# A nanobody against a Bacteroidota phosphate transport regulator

A tyrosine stands out from one helix of this target, a phosphate transport regulator from Bacteroidota, offering a broad ring and a polar tip to a nanobody binder. Every structure here is computed, and each outcome comes from comparing predicted interfaces, with nothing measured.

Target: MILQKLKSWILPKEINFFNALVQQSLQTQYIIEALGNFYVGNTPKNQDALLGLIAGAKKSYSANLKELNATFITPIDKEAISREHNQLYWVTLSVKHLMVEIDTYQIYNLIEYSKLFDLLQQQMEQLTEGFKKLEAKQYEDVLKNIDQIIHLGNDLIKAYANALALLFKEQDMPHVLMHKEILSQLKEISKRIHICANLLEDIIFKIN

Starting nanobody: EVQLVESGGGLVQAGGSLRLSCVASGIGASVDGMAWYRQPPGNERDWVATIIVKFKYYADSVKGRFTVSRDNAKNTLYLQMNSLEPEDTATYYCWDIKKNIWGQGTLVTVSS

Co-folded model of the target and the binder:
């Protein structure tokens, strides 16, 4: 009887909290897609569009934390949910940091690193699917998405190492140093996505 | 596989309104993450507006005048343009952010 009353009070809010993770993950996914399309694809460069997406993600992050703090009963501890929102926002921040560097270095495209951008997009897509399955209570299927994120991250490390090896053969040292920093920031984005996957796995264990 | 087709462009007097449409068709078509761009004559494409599910973003030059929206049942993206000015003259394109697919564009001409 108490569990049924708690479930009726929590169920709409439980759906809201996991749906909020799905929605923030979708925003983050579109930021990663737009990043690749802006610097690798033939999409006209327009910083305002990408900065607008990033600002929107900050608004969503702040609103999600406020709603979480205003709630007395949650399906799992609030810290697990808030850490996930925070790390999703750090993925967004790492994109912003990369944009600042690319603009400062006056680099107009990164098509030579298209495989790294493609792997980031795949990792982020898998993370969003993991959150959707969490909301749908398909917990065993979430673990498959987490495994895929890790596998794609390993592929990104290989692509990163290969890109560095080619870069170190060049003799223009300012170019080498600028591109090494850019590659490091792409790897950082992948690391942030991996952290989100680890936190998602922790949520799955807490539900069990 | 997915195609985007813009429509609704035309000639309008300054201060007027137009509504543009972008229909997504083909297997896997959706309008969940879409943007509008415009290319003024002799210039590069400029960002106008973006819609991601519930989230809407606008360039400063169109805030308060333009509204982006979508109809999932029709796989259609809209751009409502009010208080049009001659500087809004451009070819308007829709863009699927995730699939990186562009429409063919629709011309909007705003006369004085």
């Amino acid at each position: 009887m108490i569990l049924q009353k708690l479930k009726s009070w929590i169920l709409p809010k439980e759906i809201n909290f996991f749906n909020a993770l799905v929605q923030q993950s979708l925003q983050t996914q579109y930021i990663i897609e737009a990043l690749g399309n802006f610097y690798v694809g033939n999409t006209p460069k327009n910083q305002d569009a990408l900065l607008g997406l990033i600002a929107g993600a900050k608004k969503s992050y702040s609103a999600n934390l406020k709603e979480l703090n205003a709630t007395f009963i949650t399906p799992i501890d609030k810290e697990a949910i808030s850490r996930e929102h925070n790390q999703l926002y750090w993925v967004t921040l790492s994109v912003k940091h990369l944009m600042v560097e690319i603009d400062t270095y006056q680099i107009y495209n990164l098509i030579e690193y298209s495989k790294l951008f493609d792997l980031l997009q795949q990792q982020m897509e898998q993370l969003t699917e993991g959150f959707k399955k969490l909301e749908a209570k398909q917990y065993e299927d979430v673990l498959k998405n987490i495994d895929q994120i890790i596998h794609l991250g390993n592929d990104l490390i290989k692509a990163y190492a290969n890109a560095l090896a080619l870069l170190f053969k060049e003799q223009d040292m300012p170019h080498v140093l600028m591109h090494k920093e850019i590659l490091s920031q792409l790897k950082e984005i992948s690391k942030r996505i991996h952290i989100c996957a680890n936190l998602l796995e922790d949520i799955i264990f807490k539900i069990n | 596989e997915v195609q985007l087709v813009e429509s609704g462009g035309g000639l309008v007097q300054a201060g007027g309104s137009l509504r543009l449409s972008c229909v997504a068709s083909g297997i896997g078509a959706s309008v969940d993450g879409m943007a509008w761009y415009r290319q003024p004559p002799g210039n590069e494409r400029d960002w106008v507006a973006t819609i991601i599910v519930k989230f809407k973003y606008y360039a400063d030059s169109v805030k308060g005048r333009f509204t982006v929206s979508r109809d999932n049942a029709k796989n259609t993206l809209y751009l409502q343009m009010n208080s049009l000015e001659p500087e809004d003259t451009a070819t308007y394109y829709c863009w699927d952010i995730k699939k990186n697919i562009w429409g063919q564009g629709t011309l909007v001409t705003v006369s004085s």

Numbering runs sequentially along each chain, not by an antibody scheme. The tyrosine is the target's Y30, flanked by the binder's I52 in CDR2 and I97 in CDR3. Binder framework residues reach the target's loop around T43 and P44. Every swap is in the binder, and each variant is compared with the working design, the best so far.

## G to K at position 33, K to T at 54, K to L at 99

The binder's G33, in CDR1, grazes target Y30, while K54 and K99 have no lasting contact. What happens when all three change?

The variant scores far below the starting design. It has no reliable pose, and the three effects cannot be separated.

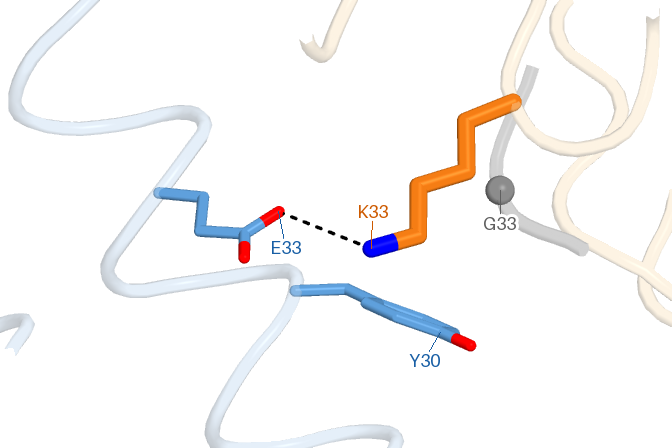
G to K at position 33 near target Y30 and E33, with the old residue gray, the new one orange and the target blue. Only one of the repeated predictions is pictured each time, with dashes for its possible hydrogen bonds; the text counts only contacts that most of the models share.

## I to L at position 52, V to K at 53, K to T at 56

In CDR2, I52 rests against target Y30 and L53, V53 brushes target Q23 and L26, and K56 makes no steady contact. How does this reworked loop fare?

It comes out far behind in the prediction, without a convincing placement. Altered shape at 52 or added charge at 53 could be responsible.

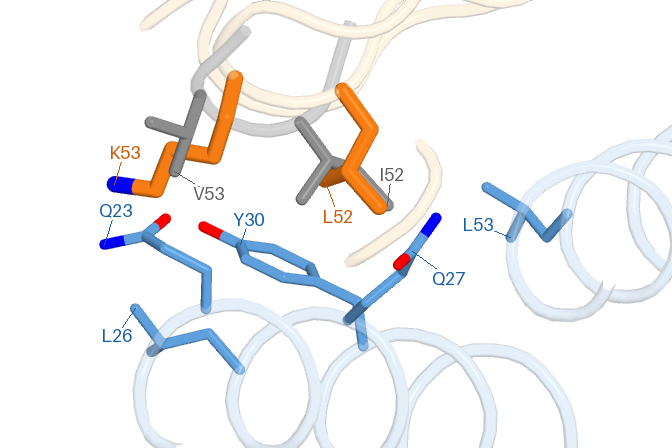
I to L at position 52 and V to K at 53, with target Q23, L26, Y30 and L53.

## D to E at position 32, I to V at 97, N to I at 100

The binder's D32 skims target Y30. I97 lies against target Y30 and A34, its backbone hydrogen-bonding to target N37. N100 touches N37 and hydrogen-bonds to target T43. What do these swaps do?

Predicted affinity is much lower, and the pose is uncertain. Isoleucine cannot make asparagine's side-chain hydrogen bonds, a possible cost, though no swap is isolated.

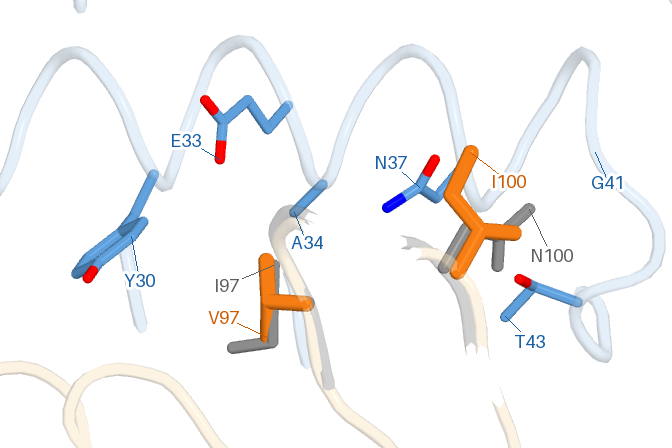
I to V at position 97 and N to I at 100, with target Y30, A34, N37 and T43.

## G to K at position 33

The binder's G33 only just reaches target Y30. What does lysine do here on its own?

The variant falls far behind in the prediction, with no dependable pose. Glycine has no side chain, so lysine probably crowds the tyrosine. This swap alone could account for the first variant's result.

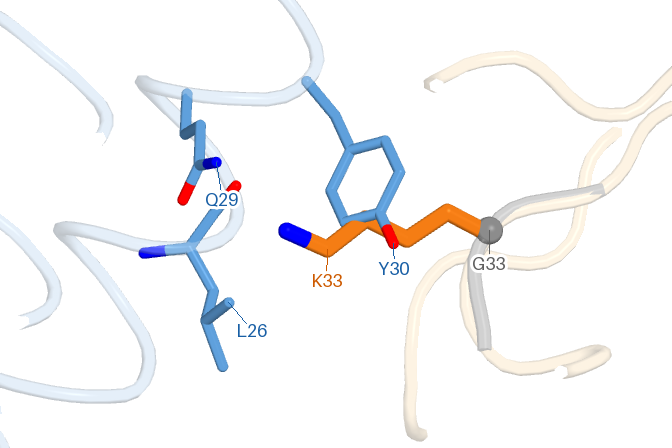
G to K at position 33, laid onto the earlier design's pose, with target L26, Q29 and Y30.

## S to N at position 30, V to G at 53, K to I at 54

The binder's S30 and K54 make no regular contact, and V53 lightly touches target Q23 and L26. Does this combination help or hurt?

It comes out ahead in the prediction, and all three swaps enter the working design. The new I54 packs against target Q23 and forms a backbone hydrogen bond with it. G53 still only brushes the target, and the binder's N30 stays clear.

Elsewhere, binder I52 gains target L26, F55 gains target S60, and K98 forms a salt bridge with target E125, while Y57 loses target G56. Glycine may let CDR2 settle differently, but the credit belongs to the set.

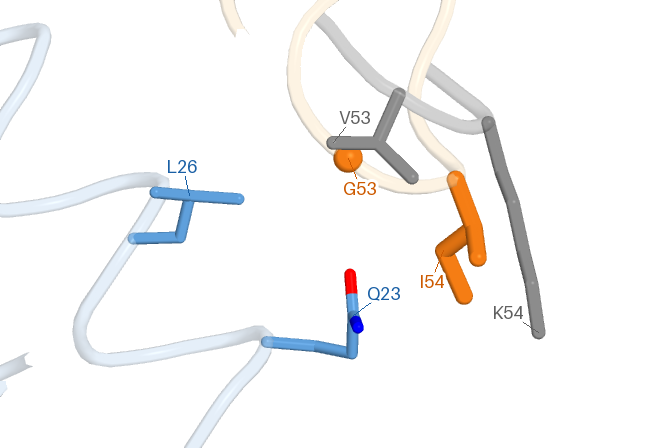
V to G at position 53 and K to I at 54, with target Q23 and L26.

## K to Y at position 98

The binder's K98, in CDR3, lies along target Y30 and E33 and pairs with target E125. How does an aromatic ring compare?

This variant scores far below the working design, and no trustworthy pose emerges. Tyrosine is uncharged and stiffer, so the missing salt bridge or an awkward fit may be the cause.

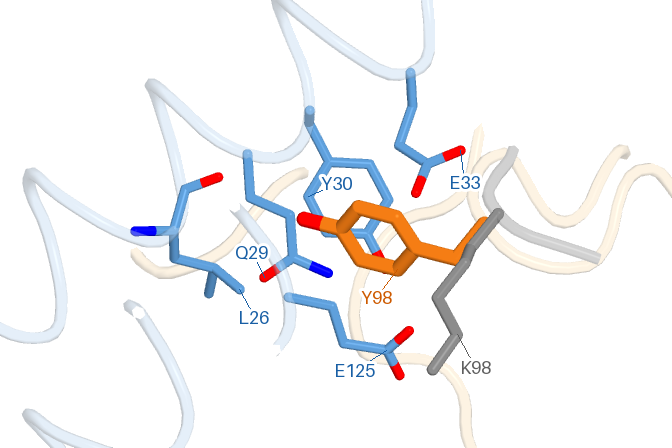
K to Y at position 98, laid onto the earlier design's pose, with target Y30, E33 and E125.

## I to L at position 52, I to F at 54, I to T at 97

Binder I52 contacts target L26, Y30 and L53, and I54 holds target Q23. I97 touches target Y30 and bonds through its backbone to target N37. What follows from replacing all three isoleucines?

Predicted affinity is far lower, with no settled pose. Both flanks of the tyrosine change at once, which may disrupt packing, but no single swap can be blamed.

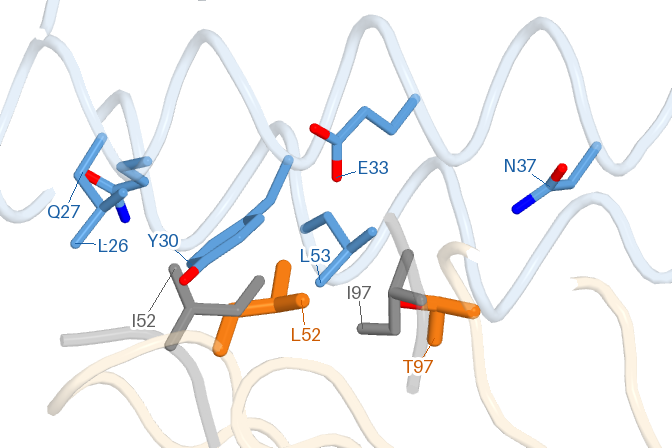
I to L at position 52 and I to T at 97, with target L26, Y30, N37 and L53.

## G to L at position 53

The binder's G53 has only a glancing contact with target Q23 and L26. What does a hydrophobic side chain do here?

In the prediction, the variant lands far behind. The leucine does pack against target L26, and binder Y37, W47 and W95 gain target A49, G52 and F38, respectively. However, binder I54, F55 and Y57 lose their packing with target Q23, S60 and G52. The added bulk seems to shift CDR2 out of its seat.

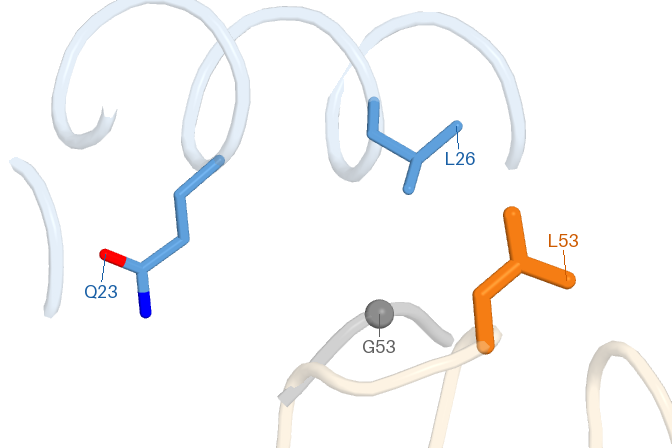
G to L at position 53, with target Q23 and L26.

## G to D at position 33, I to G at 52, F to T at 55

Binder G33 grazes target Y30, I52 meets target L26, Y30 and L53, and F55 covers target Q23, Q27 and S60. Where do these swaps leave the design?

It scores far below the working design and cannot be placed reliably. Two hydrophobic side chains shrink while a charge arrives beside the tyrosine, and any of these could matter.

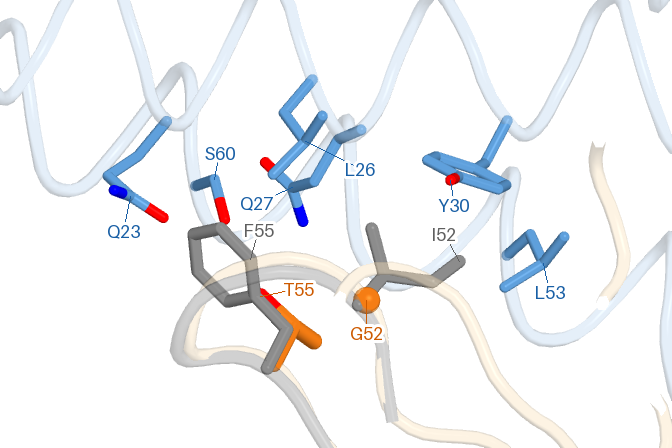
F to T at position 55 and I to G at 52, laid onto the earlier design's pose, with target Q23, Q27, Y30 and L53.

## I to F at position 52, I to A at 54, I to T at 97

Binder I52 and I97 flank target Y30, while I54 sits against target Q23. What if one grows, one shrinks and one turns polar?

The prediction puts this variant far behind, its pose unresolved. Crowding at 52 and weaker packing at 54 or 97 are all plausible explanations.

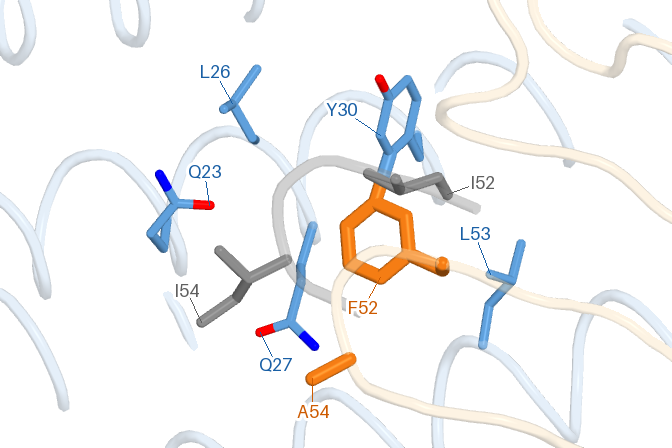
I to F at position 52 and I to A at 54, with target Q23, L26, Y30 and L53.

## K to M at position 98

Binder K98 touches target Y30 and E33 and makes the salt bridge to target E125. Can a similarly long, neutral side chain stand in?

Predicted affinity is much lower. Methionine keeps the packing on Y30 and E33 and adds target Q29, while binder Y57 regains target G56. The salt bridge is gone, however. Since tyrosine also fared badly here, the positive charge appears to matter more than extra packing.

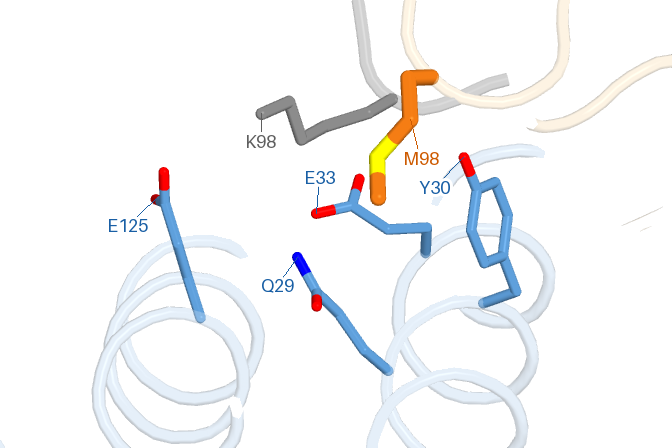
K to M at position 98, with target Q29, Y30, E33 and E125.

## I to V at position 52

The binder's I52 nestles among target L26, Y30 and L53. What does removing one carbon do?

The variant scores above the working design and replaces it. Valine keeps all three contacts. In the framework, binder Y37 now hydrogen-bonds to the backbone of target N46 and packs against target A49. Binder Y57 regains target G56, while F55 loses target S60. The smaller residue may let the nanobody sit closer.

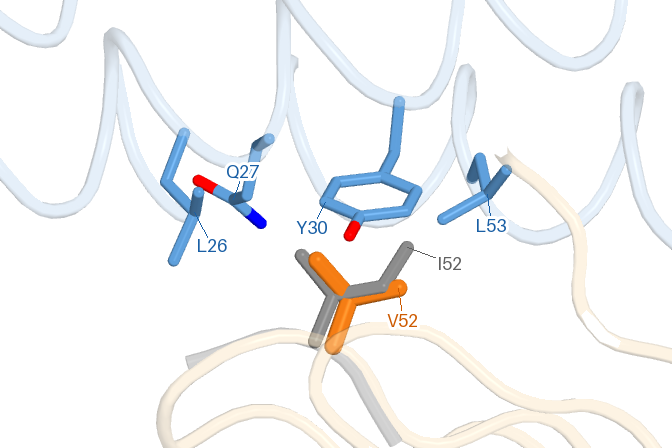
I to V at position 52, with target L26, Y30 and L53.

## V to L at position 52

Binder V52 occupies the patch formed by target L26, Y30 and L53. How does leucine compare?

It comes out far behind in the prediction, with no credible pose. Isoleucine is the same size and was accommodated, so shape is the likely reason: valine and isoleucine branch next to the backbone, while leucine branches farther out.

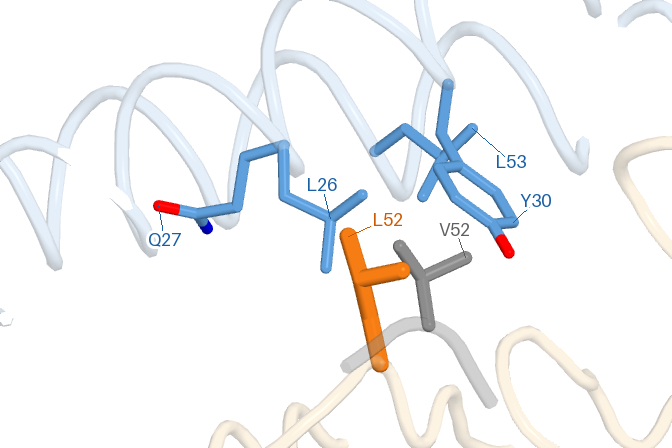
V to L at position 52, with target L26, Y30 and L53.

## G to H at position 33

The backbone of binder G33 now hydrogen-bonds to target Y30. What does adding a ring do?

Predicted affinity is far lower, and the placement is doubtful. Like lysine, histidine probably takes up room the tyrosine needs to approach the backbone.

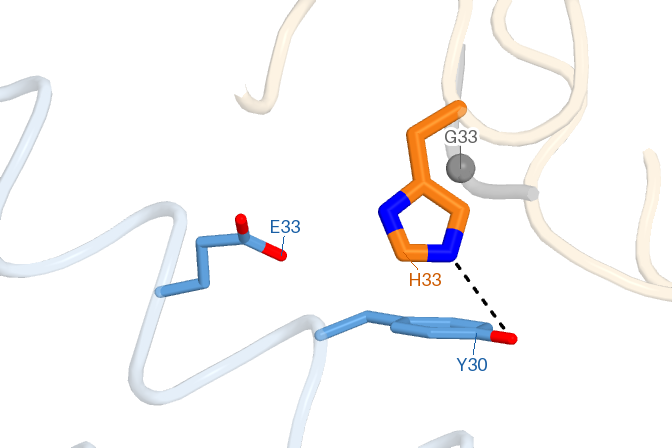
G to H at position 33, with target Y30 and E33.

## V to F at position 52

Binder V52 touches the target's Y30 ring and its leucines L26 and L53. Does an aromatic side chain suit these neighbors?

The variant scores far below the working design and finds no secure pose. Phenylalanine matches the patch's hydrophobic character but is probably too bulky for it.

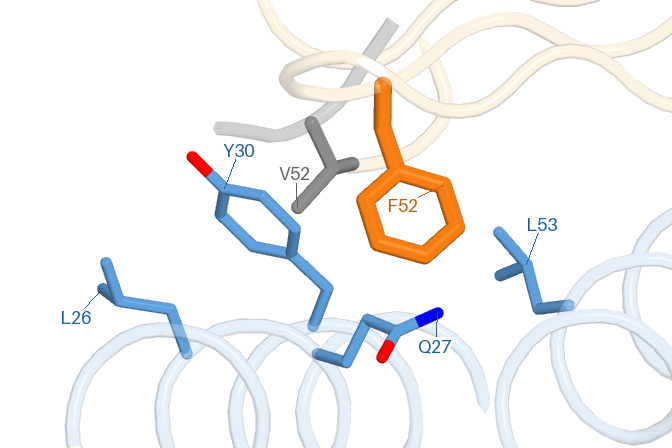
V to F at position 52, with target L26, Y30 and L53.

## The final design and what the target wants

The best design carries S to N at position 30, I to V at 52, V to G at 53 and K to I at 54. It comes out far ahead of the start in the prediction, with a confidently modelled interface.

Final nanobody: EVQLVESGGGLVQAGGSLRLSCVASGIGANVDGMAWYRQPPGNERDWVATIVGIFKYYADSVKGRFTVSRDNAKNTLYLQMNSLEPEDTATYYCWDIKKNIWGQGTLVTVSS

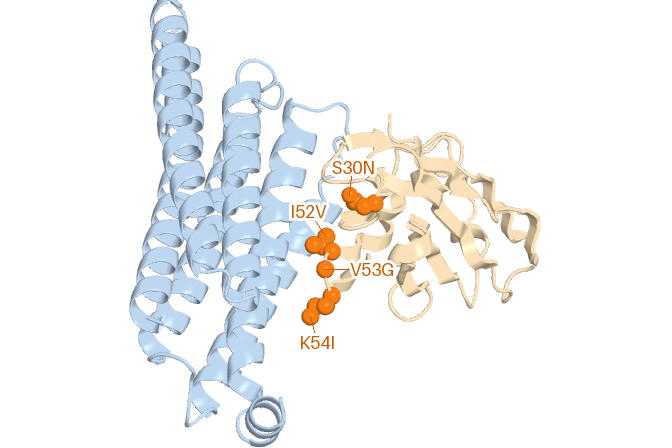
The final complex, with the target pale blue, the binder pale orange and side chains that differ from the start as orange spheres.

The predictions favor a close fit around target Y30: glycine at binder position 33, a small hydrophobic residue branched near the backbone at 52, and lysine at 98 reaching target E125. Glycine at 53 and isoleucine at 54 suit the area by target Q23, though they were introduced together.

Other contacts are retained without being tested singly. Binder F55 and Y57 cover target Q27, I97 and N100 hold target N37, and Y37, R45, W47, W95 and W102 line the stretch from target A34 to A49.

The predictions argue against bulk at binder positions 33 and 53, leucine or phenylalanine at 52, and giving up the charge at 98.